# Fitting an antibody to the edge of a cupin sheet

The edge of a β-sheet poses two chemical problems at once: its backbone offers hydrogen bonds that demand precise geometry, and the side chains around it mix hydrophobic surface with charge. An antibody Fv faced such a site on a bacterial cupin type-2 domain-containing protein. All structures and effects described here came from computational prediction, with no assay behind them.

Target sequence: MKITHPGDLTSRRPPEDYFTGTVWLDPVIEAPAPARLQVARVSFEPGARTAWHTHPLGQTLYILSGCGLIQCEGDRVRTMKPGDVVWIPPGEKHWHGASPTTGMVHLAMQEMQNGVAAEWLEKVTDAQYAGRDG

Starting design: VH: EVQLVQSGAEVKKPGESLRISCKGSGYSFTSLEISWVRQMPGKGLEWMGRIFDIFNSVNYSPSFQGHVTLSADKSISTAYLQWSSLKASDTAIYYCARERQNYYRPLDSWGQGTLVTVSS VL: DIQMTQSPSSLSASVGDRVTITCRASQSSSDKLNWYQQKPGKAPKLLIYAADKRQSGVPSRFSGRLSGTDFTLTISSLQPEDFATYYCQQNSWIRWTFGQGTKVEIK

Computed backbone of the complex, before any changes:
Amino acid sequence: MKITHPGDLTSRRPPEDYFTGTVWLDPVIEAPAPARLQVARVSFEPGARTAWHTHPLGQTLYILSGCGLIQCEGDRVRTMKPGDVVWIPPGEKHWHGASPTTGMVHLAMQEMQNGVAAEWLEKVTDAQYAGRDG
Amino acid sequence: EVQLVQSGAEVKKPGESLRISCKGSGYSFTSLEISWVRQMPGKGLEWMGRIFDIFNSVNYSPSFQGHVTLSADKSISTAYLQWSSLKASDTAIYYCARERQNYYRPLDSWGQGTLVTVSS
Amino acid sequence: DIQMTQSPSSLSASVGDRVTITCRASQSSSDKLNWYQQKPGKAPKLLIYAADKRQSGVPSRFSGRLSGTDFTLTISSLQPEDFATYYCQQNSWIRWTFGQGTKVEIK
Repeated sequence: MKITHPGDLTSRRPPEDYFTGTVWLDPVIEAPAPARLQVARVSFEPGARTAWHTHPLGQTLYILSGCGLIQCEGDRVRTMKPGDVVWIPPGEKHWHGASPTTGMVHLAMQEMQNGVAAEWLEKVTDAQYAGRDG
Repeated sequence: EVQLVQSGAEVKKPGESLRISCKGSGYSFTSLEISWVRQMPGKGLEWMGRIFDIFNSVNYSPSFQGHVTLSADKSISTAYLQWSSLKASDTAIYYCARERQNYYRPLDSWGQGTLVTVSS
Repeated sequence: DIQMTQSPSSLSASVGDRVTITCRASQSSSDKLNWYQQKPGKAPKLLIYAADKRQSGVPSRFSGRLSGTDFTLTISSLQPEDFATYYCQQNSWIRWTFGQGTKVEIK
């Protein structure tokens, strides 16, 4: 059994290519083989978000704080609140981030398939972002 | 010093599957950030896609999306390029190249190339 | 996606000549612009990154410049070993692209 305290996690800035605005990643766990679990805590400043992306084995989000936005391709922007659990099926193109005025923090939980947990696509435009569920 | 060694040349028929490899070595090789680049006979360089450390992620050029698969095994510092069904138009030299670990991320180390020949 | 239009497609020049190759981006973006040299039968080699920074070991006769959407490579005094094909590349957008290449032939 291993307990990792928050002060032992190193925060990282993700590449600008796949995120808009200020985002911080805290790696929580990348389970050693034969397990495939990967978990990160992701912090978004207001207006910040991911690019469009998919997960080969799906993704679970658990919202820790703030106000989040999420959109699956072909659907409207929806809000996410603390305590919400969001399941995104394998191959479903989506993005998520913070609202325009309030930051957001979530856990991201996904499984690796052949060493890959995510496929990144185009950035979310300001127009797409503004189409949030009203 | 990072070195990239690719698997050897392949001769295949249309419809066959193939996986080629790119193995990195060097004391500073702590992450796997690899692009794949195609060069068709007599043609220029085409970026196919990349695999990178954030969430063990991939990104594809639209021209190759759905046709090829990138994958990796960090425990042996190896990246892979795979086709489920080769076409004759896949005949080319395929390079892997490593991104420098900085803000600019140029492709500063290149493998020797793998010739893939797809013919009936 | 950003297109990189490279010109000329080929050129011939004498040793000692000043050679300029231009690559035009379809949109102005950033200084994440690179030049690569490829000699026949060999893998490409990085020459210039971040628009104007020389890679370690690259001779000072090679220089890069960015002005608006125009990204240029200059060889101030062409040498016999500079016979090669040169490619520009952008890596500032989510999807990276190369220019079509410029073949430099030495008379």

Numbering runs sequentially along each chain. Antibody residues are marked heavy-chain or light-chain, and all others belong to the target.

In the starting model, heavy-chain Asn56 and Val58 of CDR-H2 made backbone hydrogen bonds with Ala117, Ala118 and Trp120. Heavy-chain Phe52, Ile54 and Phe55 covered a hydrophobic patch that included Pro15, Tyr18, Leu25 and Trp120, with salt bridges at its rim.

## The CDR-H2 strand and turn

The first design combined heavy-chain V58L with light-chain R95L, and predicted affinity decreased sharply. Heavy-chain Val58 had rested against Val116 and Glu119 while pairing with the target backbone, whereas light-chain Arg95 only grazed Leu121. The variant could not be placed reliably. Losing a β-branched residue, well suited to strands, may have disturbed the pairing, though either mutation could have been responsible.

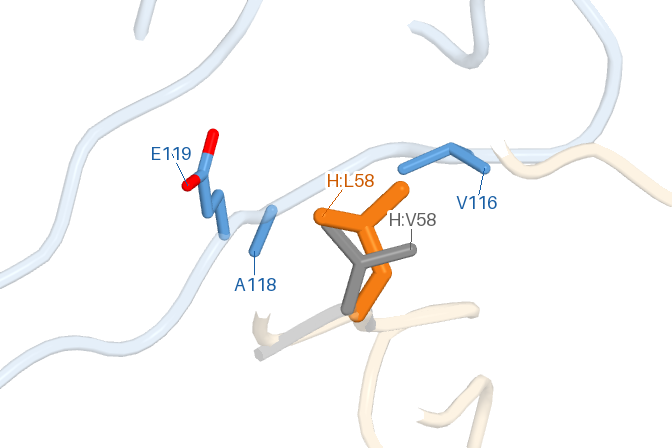
Heavy-chain V58L near Val116, Ala118 and Glu119, with the old side chain gray, the new one orange and target residues blue. The close-ups each come from a single predicted structure, whose polar contacts are dashed; the text counts only contacts that most of the models share.

Heavy-chain N56W, made alone, was expected to hurt. The asparagine had hydrogen-bonded to Gln38 and, through its backbone, to Ala117. The tryptophan version had no dependable placement, suggesting that an indole was too bulky for this polar spot.

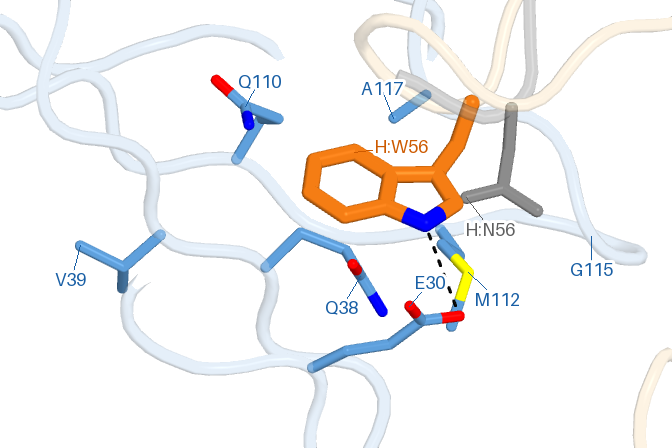
Heavy-chain N56W among Gln38, Met112, Gly115 and Ala117.

With heavy-chain D53P, I54L and F55M plus light-chain I94L, predicted affinity fell steeply. Heavy-chain Asp53 had formed a salt bridge with Arg12, its two neighbors had covered Leu25 and nearby residues, and light-chain Ile94 had touched Tyr18, Leu121 and Glu122. The new complex was too uncertain to interpret. Proline removes the charge and constrains the backbone, making it a plausible but unproven cause.

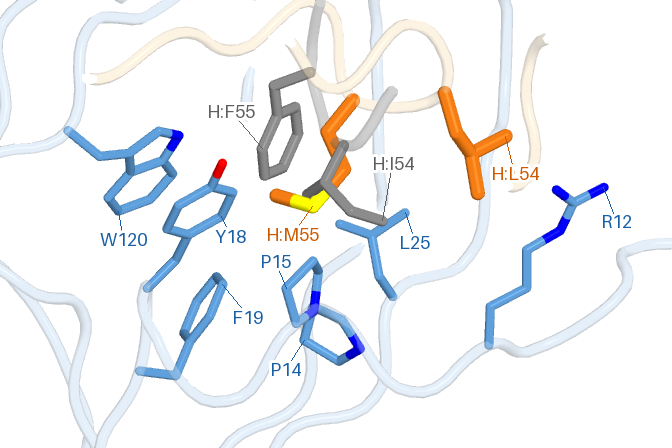
Heavy-chain F55M and I54L near Pro14, Pro15, Leu25 and Trp120.

Heavy-chain F55M on its own increased predicted affinity and became the best design so far. The phenylalanine had contacted Leu25, Ala40 and Trp120, while methionine kept only Leu25. Elsewhere, heavy-chain Tyr103 gained a hydrogen bond to Glu16. A flexible hydrophobic side chain may have let the loops settle more comfortably.

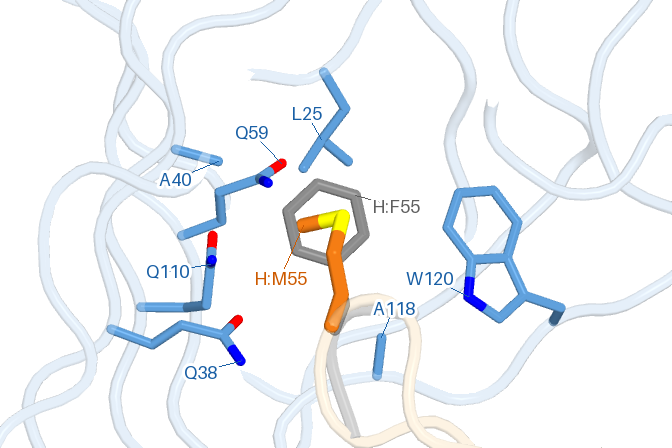
Heavy-chain F55M beside Leu25, Gln38, Ala40 and Trp120.

## Around Asp17 and Tyr18

Pairing heavy-chain D53V with R105W was expected to hurt badly. Heavy-chain Asp53 and Arg105 had made salt bridges with Arg12 and Asp17, respectively, and no trustworthy arrangement emerged without them. Putting hydrophobic groups opposite both charges was probably costly, although the two effects could not be separated.

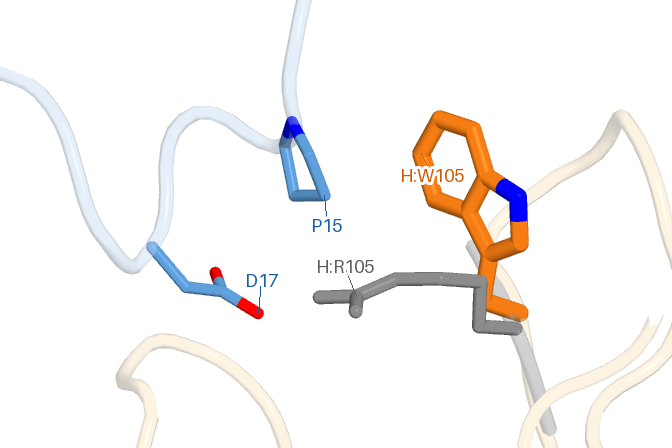
Heavy-chain R105W near Pro15 and Asp17, laid onto the earlier design's pose.

Heavy-chain F52Y left predicted affinity essentially unchanged and was not kept. The ring stayed on Tyr18 but traded Trp120 for Pro15. Heavy-chain Met55 picked up Phe19 and Trp120, and heavy-chain Arg50 formed a salt bridge with Asp17, while heavy-chain Ile54 lost Pro14, Pro15 and Leu25. The gains and losses apparently balanced.

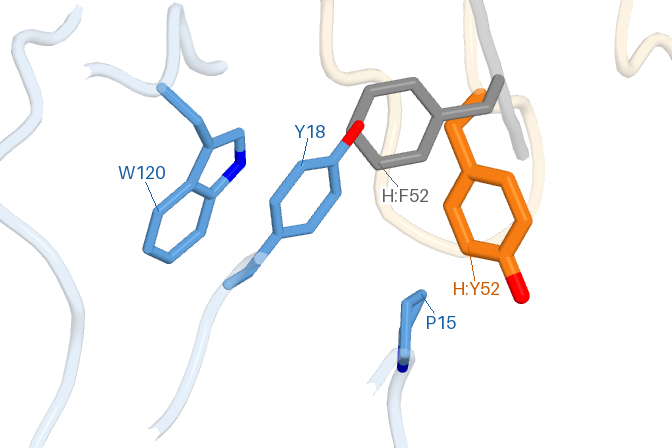
Heavy-chain F52Y with Pro15, Tyr18 and Trp120.

A large decrease in predicted affinity followed heavy-chain S57Y and Y103L together with light-chain I94L and R95E. Heavy-chain Ser57 had hydrogen-bonded to Trp120, and heavy-chain Tyr103 to Glu16. Light-chain Ile94 had lain against Glu122 and its neighbors, with light-chain Arg95 at the fringe. The variant's position was unresolved, but crowding by the tyrosine or repulsion between the new glutamate and Glu122 could have contributed.

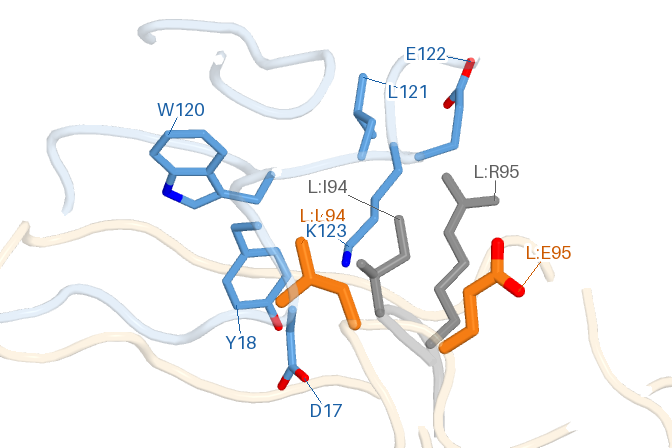
Light-chain I94L and R95E near Tyr18, Leu121 and Glu122, overlaid on the earlier design's pose.

Light-chain W93E and I94L were expected to help, and both were carried forward. The glutamate, like the tryptophan before it, only brushed Asp17. The leucine retained Asp17, Tyr18 and Glu122 but let go of Leu121, and heavy-chain Asn59 exchanged its hydrogen bond to the Trp120 backbone for packing on that residue. These small shifts did not explain the gain.

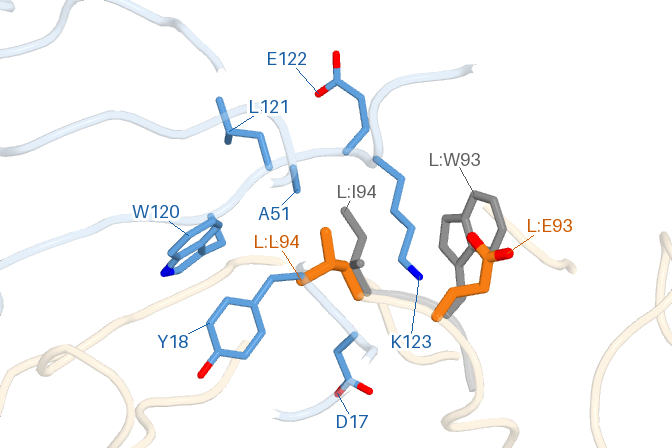
Light-chain I94L and W93E near Asp17, Tyr18, Leu121 and Glu122.

## CDR-H2 and neighboring CDR-H3

Predicted affinity increased with heavy-chain I54L, N56S, Q101E and R105K, giving a new best design so far. Heavy-chain Leu54 kept Pro15 and shifted from Arg12 and Pro14 to Tyr18 and Trp120. Heavy-chain Ser56 preserved the backbone bonds to Ala117 and Ala118 and restored a hydrogen bond to Gln38, which the asparagine had by then lost. Heavy-chain Met55 also reached Gln38 and Ala40.

Neither heavy-chain Glu101 nor Lys105 made lasting contact, so the design advanced despite giving up the Asp17 salt bridge. A better-seated CDR-H2 seemed the likeliest reason, though no single mutation could be credited.

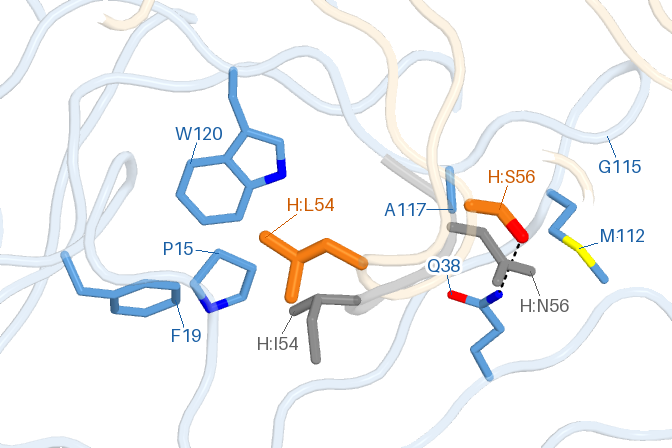
Heavy-chain N56S and I54L near Pro15, Gln38, Ala117 and Trp120.

Heavy-chain F52W, S56D, S57V and V58D together decreased predicted affinity. The antibody moved to a different pose, with heavy-chain Trp52 on Arg76 instead of Tyr18 and Trp120. The other three positions lost their steady contacts, including the backbone pairing. Two new carboxylates were probably a poor match for a stretch already carrying Glu119.

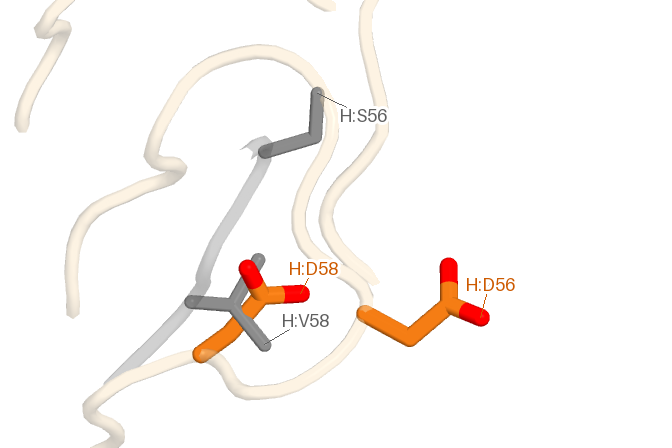
Heavy-chain V58D and S56D, with the old binder laid onto the new pose and no target residue near enough to draw.

The single heavy-chain mutation E99I was expected to hurt. Neither side chain touched the target consistently, yet heavy-chain Leu54 slid from Tyr18 and Trp120 to Pro14 and Leu25, and heavy-chain Asn59 lost its bond to the Trp120 backbone. A new salt bridge from heavy-chain Arg50 to Asp17 did not compensate. The glutamate may have supported the loops from within the antibody.

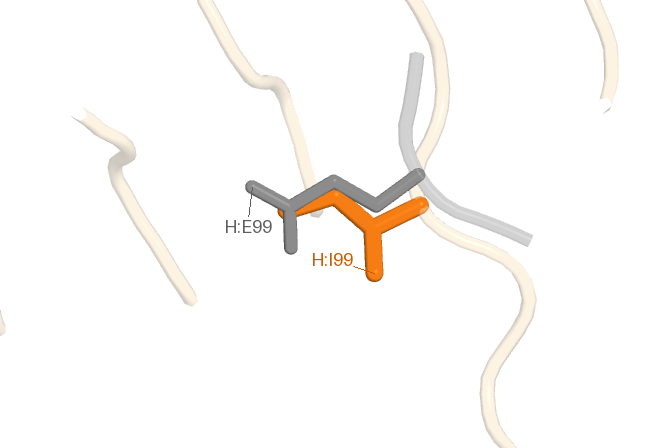
Heavy-chain E99I, with no target residue close enough to show.

Combining heavy-chain I51H, L54F and S56V lowered predicted affinity. The histidine added a hydrogen bond to the Gly115 backbone, and the phenylalanine spread across Pro14, Pro15, Phe19, Leu25 and Trp120. However, the valine lacked the serine's bonds to Gln38 and Ala118, and heavy-chain Met55 left Gln38 and Ala40 for Gln110. Broader hydrophobic coverage apparently did not repay those losses.

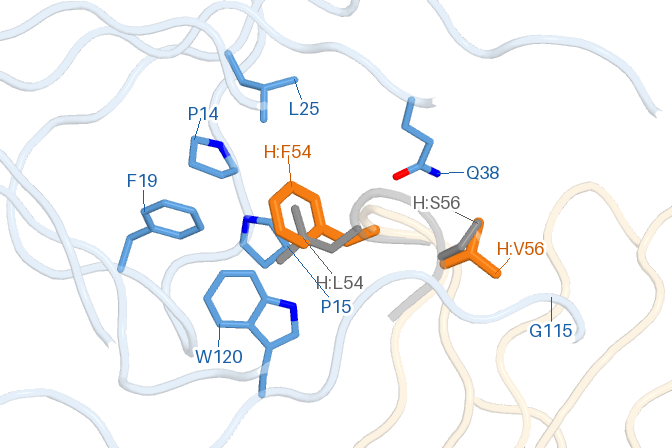
Heavy-chain L54F and S56V among Pro15, Phe19, Leu25, Gln38 and Trp120.

## The loops around Trp120 and Asp17

Heavy-chain E33D, F52W and S57G raised predicted affinity, and all three were kept. The tryptophan held the phenylalanine's contacts with Tyr18 and Trp120, while the glycine gave up the serine's hydrogen bond to Trp120. Heavy-chain position 33 had no steady contact before or after. Heavy-chain Leu54 moved to Arg12, heavy-chain Met55 gained Leu25, and heavy-chain Ser56 packed against Ala117. The glycine may have made room for the larger ring, but that idea went untested.

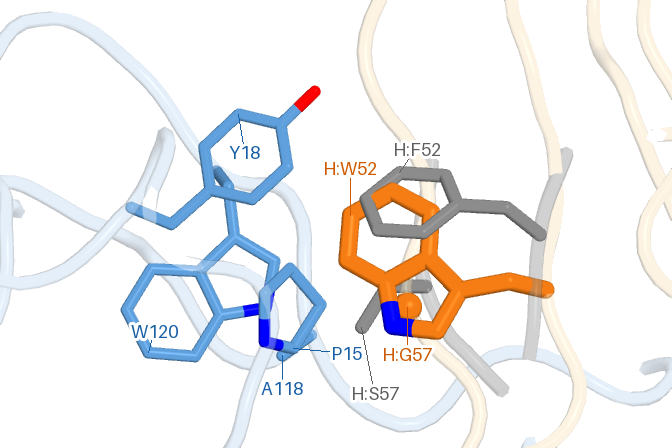
Heavy-chain F52W and S57G beside Pro15, Tyr18, Ala118 and Trp120.

Heavy-chain N102D and Y103L with light-chain K32R and W96F made no appreciable difference to predicted affinity and were not adopted. Light-chain Arg32 turned a glancing contact with Asp17 into a salt bridge, while light-chain Phe96 lost the tryptophan's slight touch there. Heavy-chain position 103 still only skimmed Glu16, and heavy-chain position 102 stayed clear. The new ion pair may have been too exposed to add much.

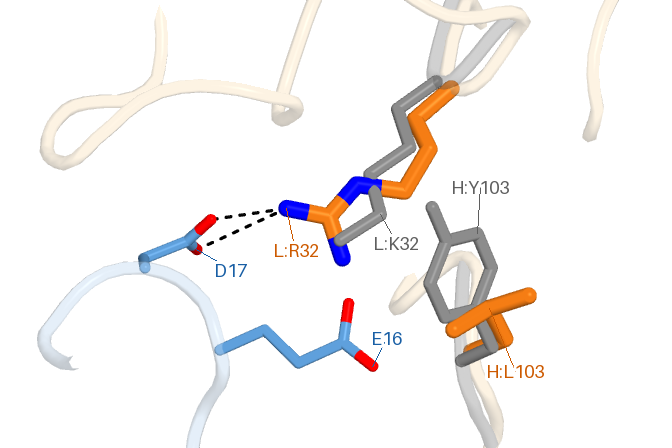
Light-chain K32R and heavy-chain Y103L near Glu16 and Asp17.

## What the site favored

The best design overall carried heavy-chain E33D, F52W, I54L, F55M, N56S, S57G, Q101E and R105K, plus light-chain W93E and I94L. Its interface was modelled confidently, and its predicted affinity was far above the starting design's.

Final design: VH: EVQLVQSGAEVKKPGESLRISCKGSGYSFTSLDISWVRQMPGKGLEWMGRIWDLMSGVNYSPSFQGHVTLSADKSISTAYLQWSSLKASDTAIYYCARERENYYKPLDSWGQGTLVTVSS VL: DIQMTQSPSSLSASVGDRVTITCRASQSSSDKLNWYQQKPGKAPKLLIYAADKRQSGVPSRFSGRLSGTDFTLTISSLQPEDFATYYCQQNSELRWTFGQGTKVEIK

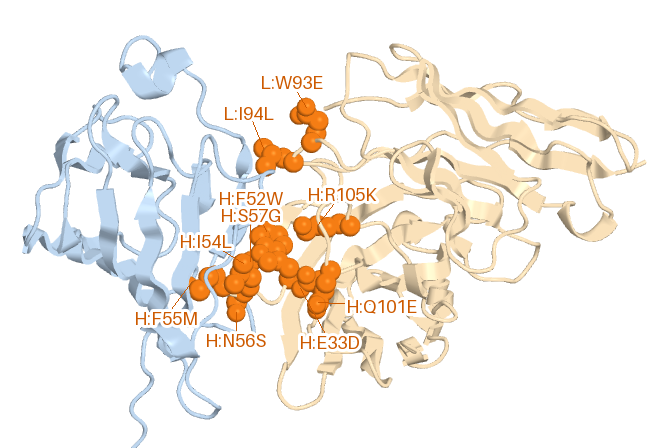
The final complex, with the target pale blue, the binder pale orange and side chains changed from the start as orange spheres.

The predictions favored preserving the backbone pairing of heavy-chain positions 56 and 58 with Ala117, Ala118 and Trp120. The preferred combination had a small polar residue at heavy-chain 56 to reach Gln38, little or no side chain at 57, and valine at 58. Beside it, the site favored an aromatic ring at heavy-chain 52 against Tyr18 and Trp120, methionine at heavy-chain 55 over Leu25 and Ala40, and aliphatic residues at heavy-chain 54 and light-chain 94.

Heavy-chain Arg50 and Asn59 supplied hydrogen bonds to Tyr18 and Trp120, and the framework reached Asn114, Glu119 and Glu30. A salt bridge to Asp17 appeared optional. Heavy-chain Asp53 ended up near the like-charged Glu30, although both designs that replaced it fared badly.

The clearest things to avoid, each tested alone, were tryptophan at heavy-chain 56 and isoleucine in place of heavy-chain Glu99. Combined mutations also argued, less directly, against adding bulk or negative charge along heavy-chain positions 56 to 58.